User: The target is prophage CP4-57 regulatory protein (AlpA) from Vibrionaceae: MFLSSPQSSLLRSAQAASVLGVSKATLYKHIQMGILPASIKMGPGSVAWLESELDAVISARIAGYSESDIKELVSQITAQRKLSFKEAK
The starting binder is a nanobody: QVQLVESGGGSVQAGGSLRLSCAASGSTLRILQAGWFRQAPGKEREGVAALYSGDGDTYYANSVKGRFTVSLDNAKNTVYLQMNSLKPEDTALYYCAALVLRPPSSRRDLLREYWGQGTQVTVSA

Predicted structure:
Amino acid sequence: MFLSSPQSSLLRSAQAASVLGVSKATLYKHIQMGILPASIKMGPGSVAWLESELDAVISARIAGYSESDIKELVSQITAQRKLSFKEAK
Amino acid sequence: QVQLVESGGGSVQAGGSLRLSCAASGSTLRILQAGWFRQAPGKEREGVAALYSGDGDTYYANSVKGRFTVSLDNAKNTVYLQMNSLKPEDTALYYCAALVLRPPSSRRDLLREYWGQGTQVTVSA
């Protein structure tokens, strides 16, 4: 599946916050609010964000999704991870 | 509802060029990722070329590198595959696939992968 493809860049928290134009604190706050996808586990004590997932949220914001629409999109992104988790590294 | 419709296939002699198009119709806000796949008779479907981000993270199968170019026109919701220096072994049914962001009214299918029906490319020696 495209969204969780091995070709998608893996971002650490600072890079993820930078792509989104927010602080690290705001990144985590927005994840708690359900308006950003949570990190994925890469191994013991290691997490990353998929740039493709953040791009989907950014594109939706540009397209005029409301906050409730963004929450639904994030829910669907998270659900698709379950279907394509074997392609993540 | 989104439909991907391929066009531009046909017959060409070896060394020739073709440009495939894949237009997304229906309730499409944006194509986020797209790719081309092909299947020759008696063979498994293989990935040919893909765009994994809007800024040009691309993938090409080794057999087509330097000859094929994938591109995306988001204004037209259309994916292209420029095929140059075609060889008989490029003969196949070519499919496009795209990850599509839909309007919020689509609720359950806001972000989904779609496939076209395929367009035939035949390269004669």
Where do they meet?

Advisor: The nanobody's CDR3 loop lies against a largely helical target surface that includes Tyr65, Leu73, Gln76 and Ile77, and also reaches the target's N-terminal tail. CDR1 touches the target's Ala56, and CDR2 sits near its Glu51. All structures and changes in binding here are predictions, not measurements.

Numbering is sequential along each chain, without an antibody scheme. Substitutions are always in the nanobody, and each trial is compared with the template, the best design so far.

User: Would Asp55 to Asn with Leu99 to Trp help or hurt the interaction?

Advisor: Help, by prediction, and this becomes the template. In CDR2, Asp55 has no steady contact, whereas neutral Asn hydrogen-bonds to the target's acidic Glu51. In CDR3, Trp99 trades leucine's packing on target Phe2 and Leu3 for Ser52 and Glu53. Either substitution could be responsible.

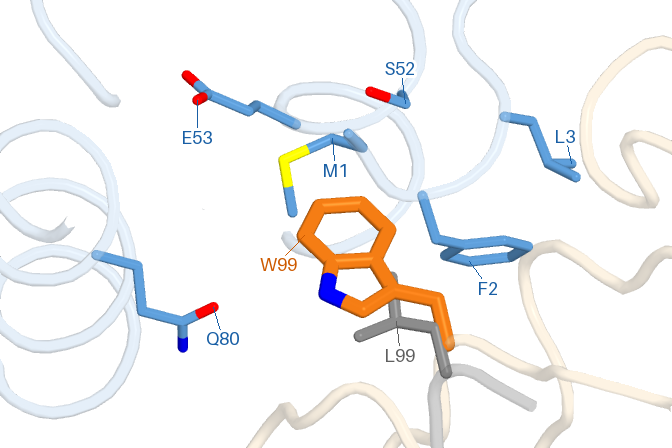
Leu99 to Trp near target Phe2, Ser52 and Glu53, with the old side chain gray, the new orange and target residues blue. Only one of the repeated predictions is pictured each time, with dashes for its possible hydrogen bonds; the description keeps to bonds found in a majority of the models.

User: Is the variant with Asn55 to Leu and Leu111 to Phe a weaker or stronger partner?

Advisor: Weaker, the prediction suggests, with no reliable pose. Leucine cannot keep Asn55's hydrogen bond to target Glu51, and a ring may crowd the spot where CDR3's Leu111 meets target Leu73 and Ile77.

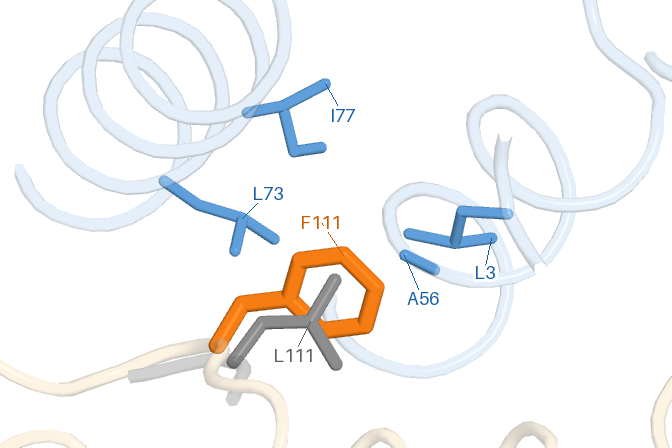
Leu111 to Phe near target Leu73 and Ile77.

User: Is Leu32 to Ile with Ala34 to Lys harmful or helpful to the complex?

Advisor: Very harmful in the model, which cannot place the binder confidently. In CDR1, Leu32 rests on target Ala56, while Ala34 only grazes target Phe2 and Leu3. A long, charged lysine may fit poorly beside those greasy residues.

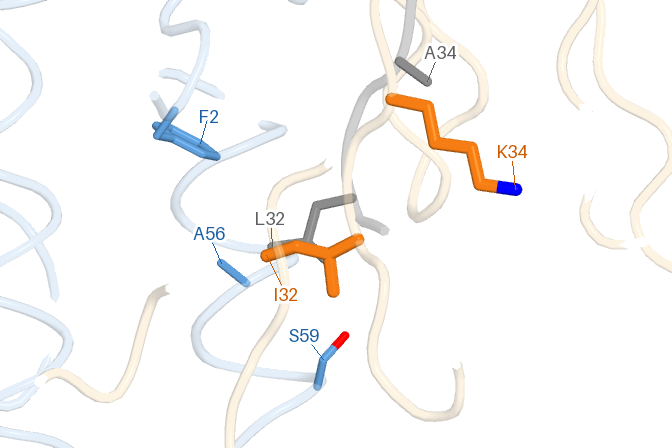
Leu32 to Ile and Ala34 to Lys near target Phe2, Ala56 and Ser59.

User: Would Gln33 to Phe with Pro104 to Gln help or hurt?

Advisor: Hurt badly, by prediction, leaving the pose uncertain. Phe cannot reproduce Gln33's hydrogen bond to target Ser52. Pro104 lies against target Tyr65 and Asp69, and replacing it may also loosen CDR3.

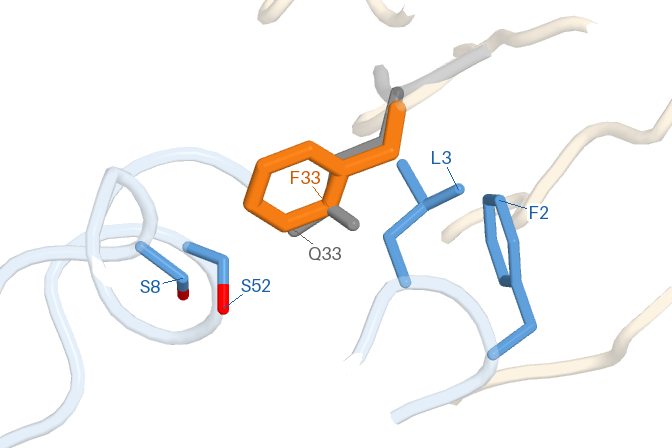
Gln33 to Phe, overlaid on the template's pose, near target Phe2 and Ser52.

User: Do Tyr59 to Gly and Ala97 to Ile make a weaker or stronger partner?

Advisor: Much weaker, as computed, with no dependable pose. Glycine removes the CDR2 ring that lies on target Ser5 and Gln7, and isoleucine adds bulk where Ala97 meets target Phe2.

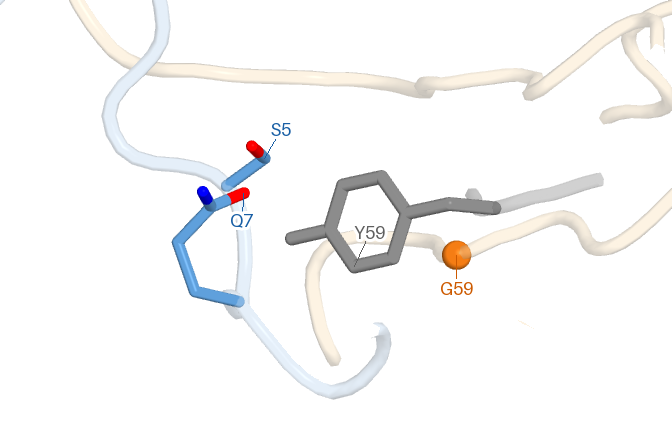
Tyr59 to Gly near target Ser5 and Gln7.

User: Is Gln33 to Ile with Arg102 to Gly harmful or helpful?

Advisor: Predicted to be very harmful, and no clear pose emerges. Position 33 again loses the polar group that bonds to target Ser52. Arg102 binds target Tyr65 through its backbone, which glycine retains but may make too flexible.

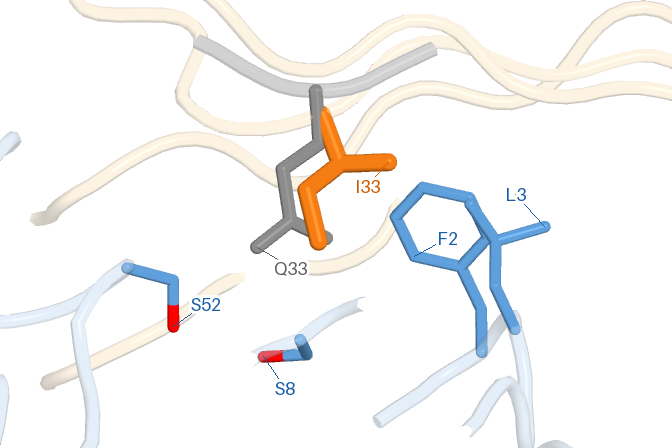
Gln33 to Ile, overlaid on the template's pose, near target Phe2 and Ser52.

User: Would Gly35 to Leu with Arg107 to Phe help or hurt?

Advisor: Hurt greatly, the model says, without settling on a pose. Gly35 just brushes target Phe2 and Leu3 and may lack room for a side chain. Phe also cannot form Arg107's salt bridge with target Asp69.

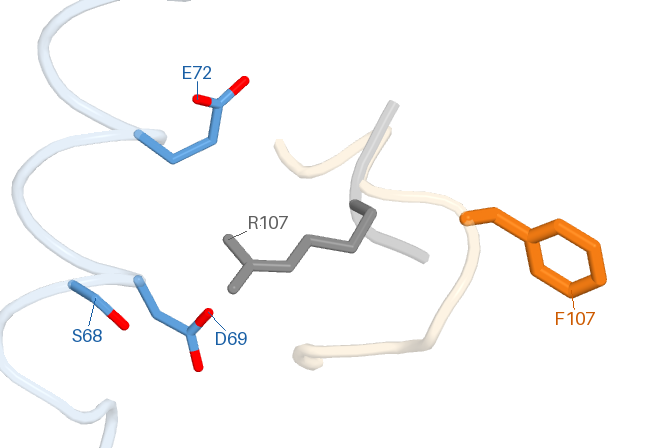
Arg107 to Phe near target Ser68, Asp69 and Glu72.

User: Is the variant with Asn55 to Asp and Val100 to Ile weaker or stronger?

Advisor: Far weaker in prediction, with its placement unresolved. Asp puts a negative charge where Asn bonds to target Glu51, so repulsion is plausible. Val100 has no steady contact, but its substitution could still disturb CDR3.

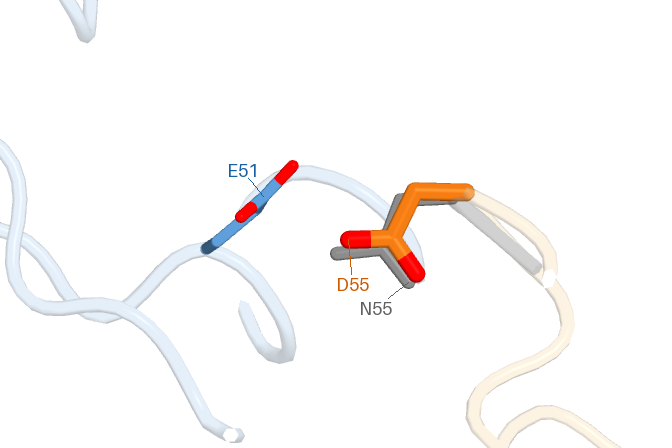
Asn55 to Asp, overlaid on the template's pose, near target Glu51.

User: Is Leu110 to Phe alone harmful or helpful?

Advisor: Harmful on this template, as modelled. CDR3's Leu110 nestles among target Tyr65, Glu72, Leu73 and Gln76. The variant has no trustworthy pose, so contacts cannot explain the loss.

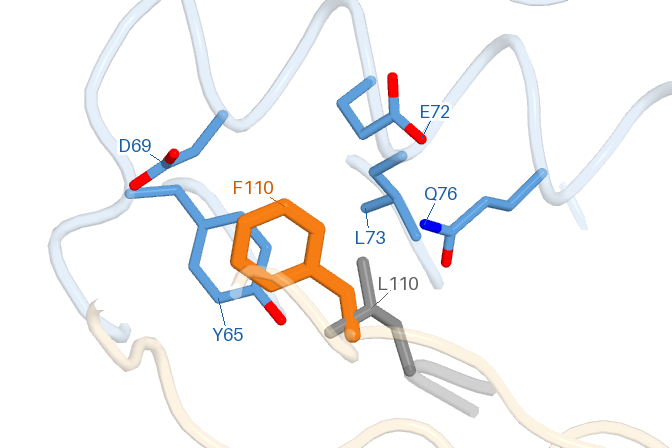
Leu110 to Phe near target Tyr65, Glu72, Leu73 and Gln76.

User: Would Asn55 to Asp with Leu110 to Pro help or hurt?

Advisor: Hurt severely, by prediction, with no convincing pose. Besides placing an acid beside target Glu51, this may disrupt Leu110's backbone hydrogen bond to target Gln76, since proline restricts the backbone and lacks an amide hydrogen.

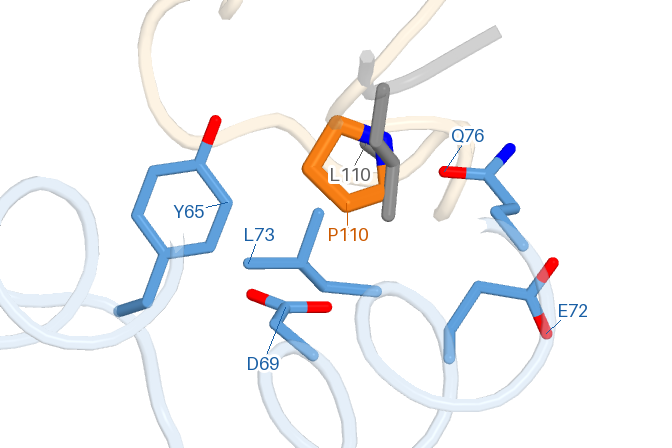
Leu110 to Pro near target Tyr65, Leu73 and Gln76.

User: Does Glu113 to Asp make a weaker or stronger partner?

Advisor: Stronger, the prediction suggests, so it joins the template. The shorter CDR3 acid leaves target Phe2 and only skims Gln80. The pose shifts: the binder's Arg30 gains a hydrogen bond to target Ser59 and its Tyr52 meets target Pro6, though some packing is lost elsewhere. The benefit may come from this repositioning.

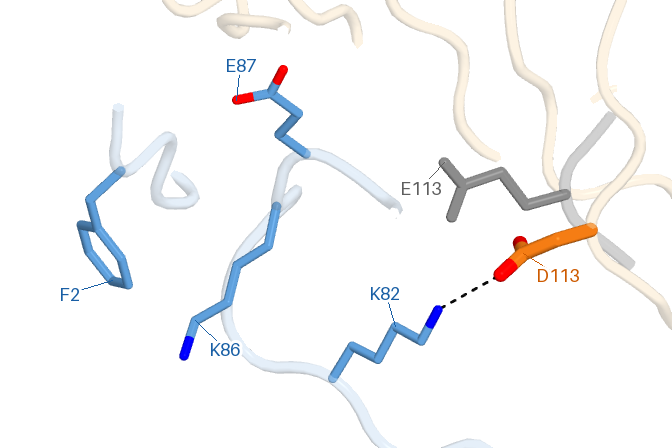
Glu113 to Asp near target Phe2, Lys82, Lys86 and Glu87.

User: On this template, is Leu110 to Phe harmful or helpful?

Advisor: Helpful this time, as computed, and it is kept. Phe retains leucine's contacts and adds target Asp69, while the binder's Trp99 reaches target Ile77. Only Asp113 distinguishes this trial from the earlier one, so the shifted pose may be what accommodates the ring.

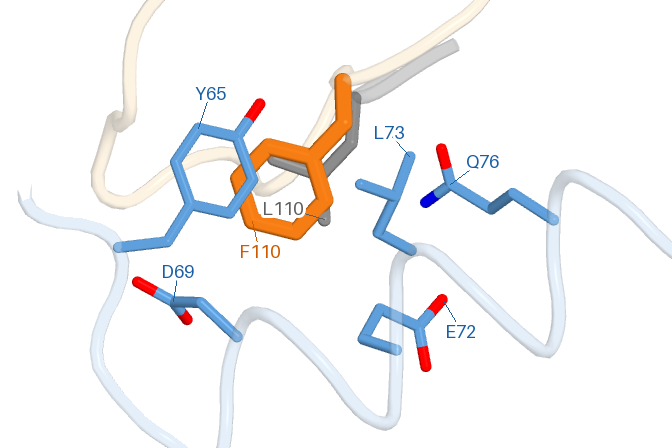
Leu110 to Phe near target Tyr65, Asp69, Leu73 and Gln76.

User: Would Tyr52 to Ile with Phe110 to Tyr help or hurt?

Advisor: Neither, really, by prediction, so the template stays. Tyr110 keeps the packing and adds a hydrogen bond to target Asp69. Ile52 gives up tyrosine's packing on the target's tail and its bonds to the backbone of Phe2 and Leu3. These effects may cancel, or both may be small.

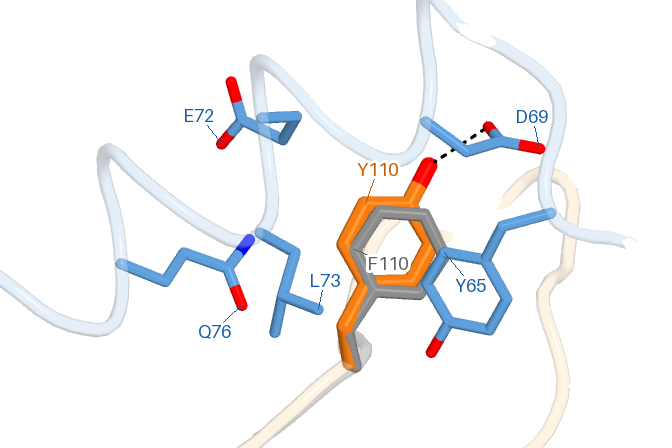
Phe110 to Tyr near target Tyr65, Asp69 and Gln76.

User: Is the Tyr52 to Arg variant weaker or stronger?

Advisor: Much weaker, as modelled. Arg makes only glancing contact with the tail, and the binder's Arg30, Gln33 and Ser53 lose hydrogen bonds to target Ser59, Ser52 and Asp55. Since the isoleucine variant holds up without the ring, arginine's charge or length may be the trouble.

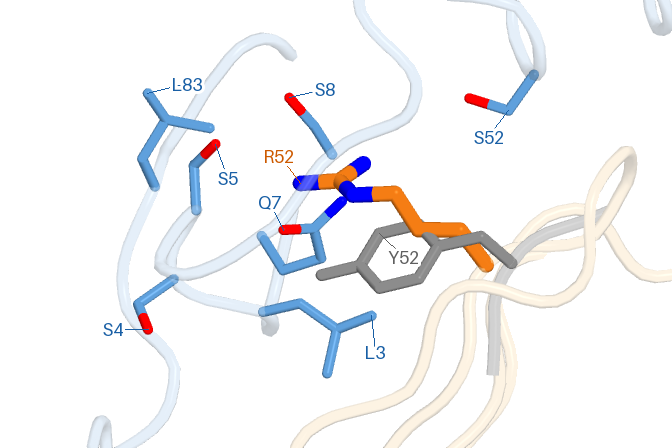
Tyr52 to Arg near target Leu3, Ser4, Ser5 and Ser52.

User: Is Trp99 to Leu harmful or helpful?

Advisor: Very harmful, by prediction. Trp spans target Glu53 and Ile77 and hydrogen-bonds to Gln80, whereas Leu just meets target Phe2. This single reversal supports a real role for the large ring and its hydrogen-bond donor.

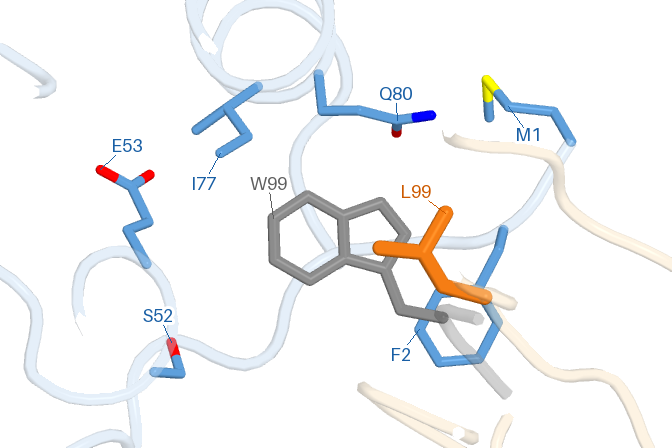
Trp99 to Leu near target Phe2, Glu53, Ile77 and Gln80.

User: Would Arg102 to Asn with Leu111 to Met help or hurt?

Advisor: Hurt heavily in the model, with no secure pose. Leu111 fits against target Leu73, Gln76, Ile77 and Gln80, where flexible methionine may sit less well. Arg102's bond to target Tyr65 uses its backbone, so contacts say little about Asn's share.

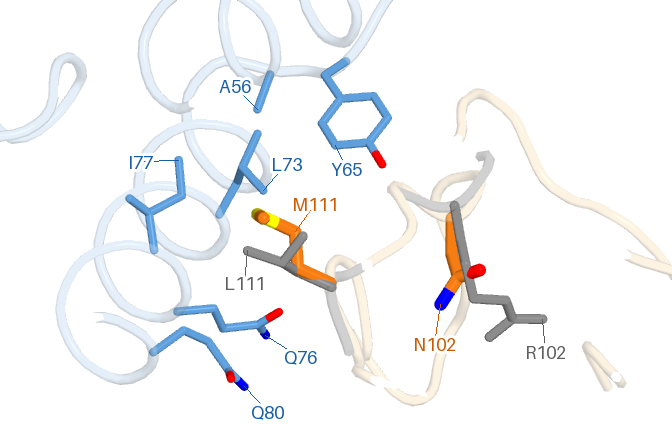
Arg102 to Asn and Leu111 to Met near target Tyr65, Leu73 and Ile77.

User: Do Thr28 to Val and Asp57 to Ser make a weaker or stronger partner?

Advisor: Stronger, by prediction, and both enter the template. Neither residue at CDR1 position 28 has a steady contact. In CDR2, Asp57 hydrogen-bonds to target Ser8 and Ser9, while Ser keeps a bond to Ser8 and rests on Ser9. Shedding a charge near this acidic site may help, but neither substitution is tested alone.

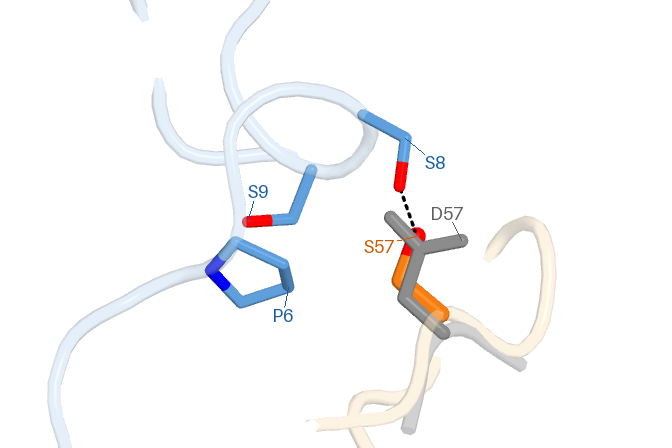
Asp57 to Ser near target Pro6, Ser8 and Ser9.

User: Is Arg30 to Gly harmful or helpful?

Advisor: Predicted to be very harmful, leaving the pose in doubt. CDR1's Arg30 forms a salt bridge with target Asp55 and a hydrogen bond to Ser59. Glycine offers neither, probably removing an anchor.

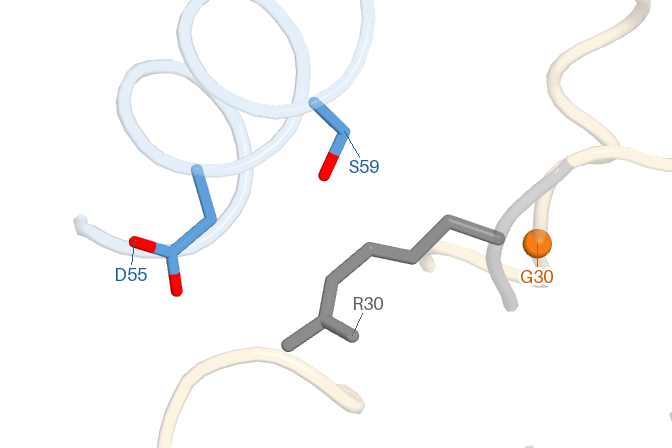
Arg30 to Gly near target Asp55 and Ser59.

User: Would Leu29 to Tyr help or hurt?

Advisor: Hurt, as computed. Tyr keeps leucine's contact with target Ala63 and adds Ser59, but the pose shifts, and CDR2 loses hydrogen bonds to target Ser8, Glu51 and Asp55. Extra bulk in CDR1 may displace the neighbouring loop.

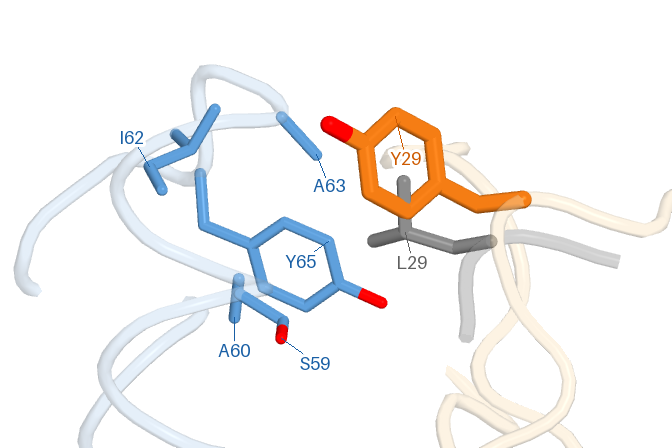
Leu29 to Tyr near target Ser59 and Ala63.

User: Which design is best overall?

Advisor: The one carrying Thr28 to Val, Asp55 to Asn, Asp57 to Ser, Leu99 to Trp, Leu110 to Phe and Glu113 to Asp. It is predicted to bind far better than the start, with a confidently modelled interface.

Its sequence is: QVQLVESGGGSVQAGGSLRLSCAASGSVLRILQAGWFRQAPGKEREGVAALYSGNGSTYYANSVKGRFTVSLDNAKNTVYLQMNSLKPEDTALYYCAAWVLRPPSSRRDFLRDYWGQGTQVTVSA

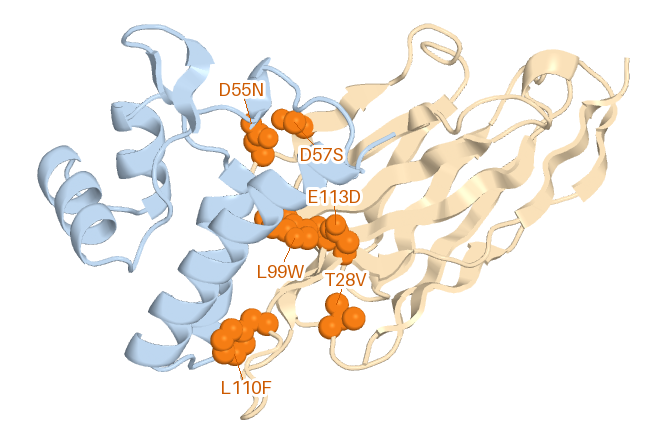
The final complex, with the target pale blue, the binder pale orange and side chains that differ from the start as orange spheres.

User: What does this target want from a binder?

Advisor: The predictions favor a hydrophobic CDR3: Trp99 against target Glu53 and Ile77, Leu101 and Leu111 around target Leu73, and a ring at 110 beside target Tyr65, provided the short Asp113 accompanies it. Backbone hydrogen bonds to target Tyr65, Gln76 and Gln80 support that packing.

Around it, they favor positive or neutral polar side chains: Arg30 for target Asp55, Arg108 for target Asp69, Gln33 for target Ser52, Asn55 for target Glu51 and Ser57 for target Ser8.

They disfavor glycine at binder position 30, leucine at 99, arginine at 52 and tyrosine at 29. On evidence from paired substitutions only, they also argue against an acid at 55, a nonpolar residue at 33, proline at 110 and replacing Leu111.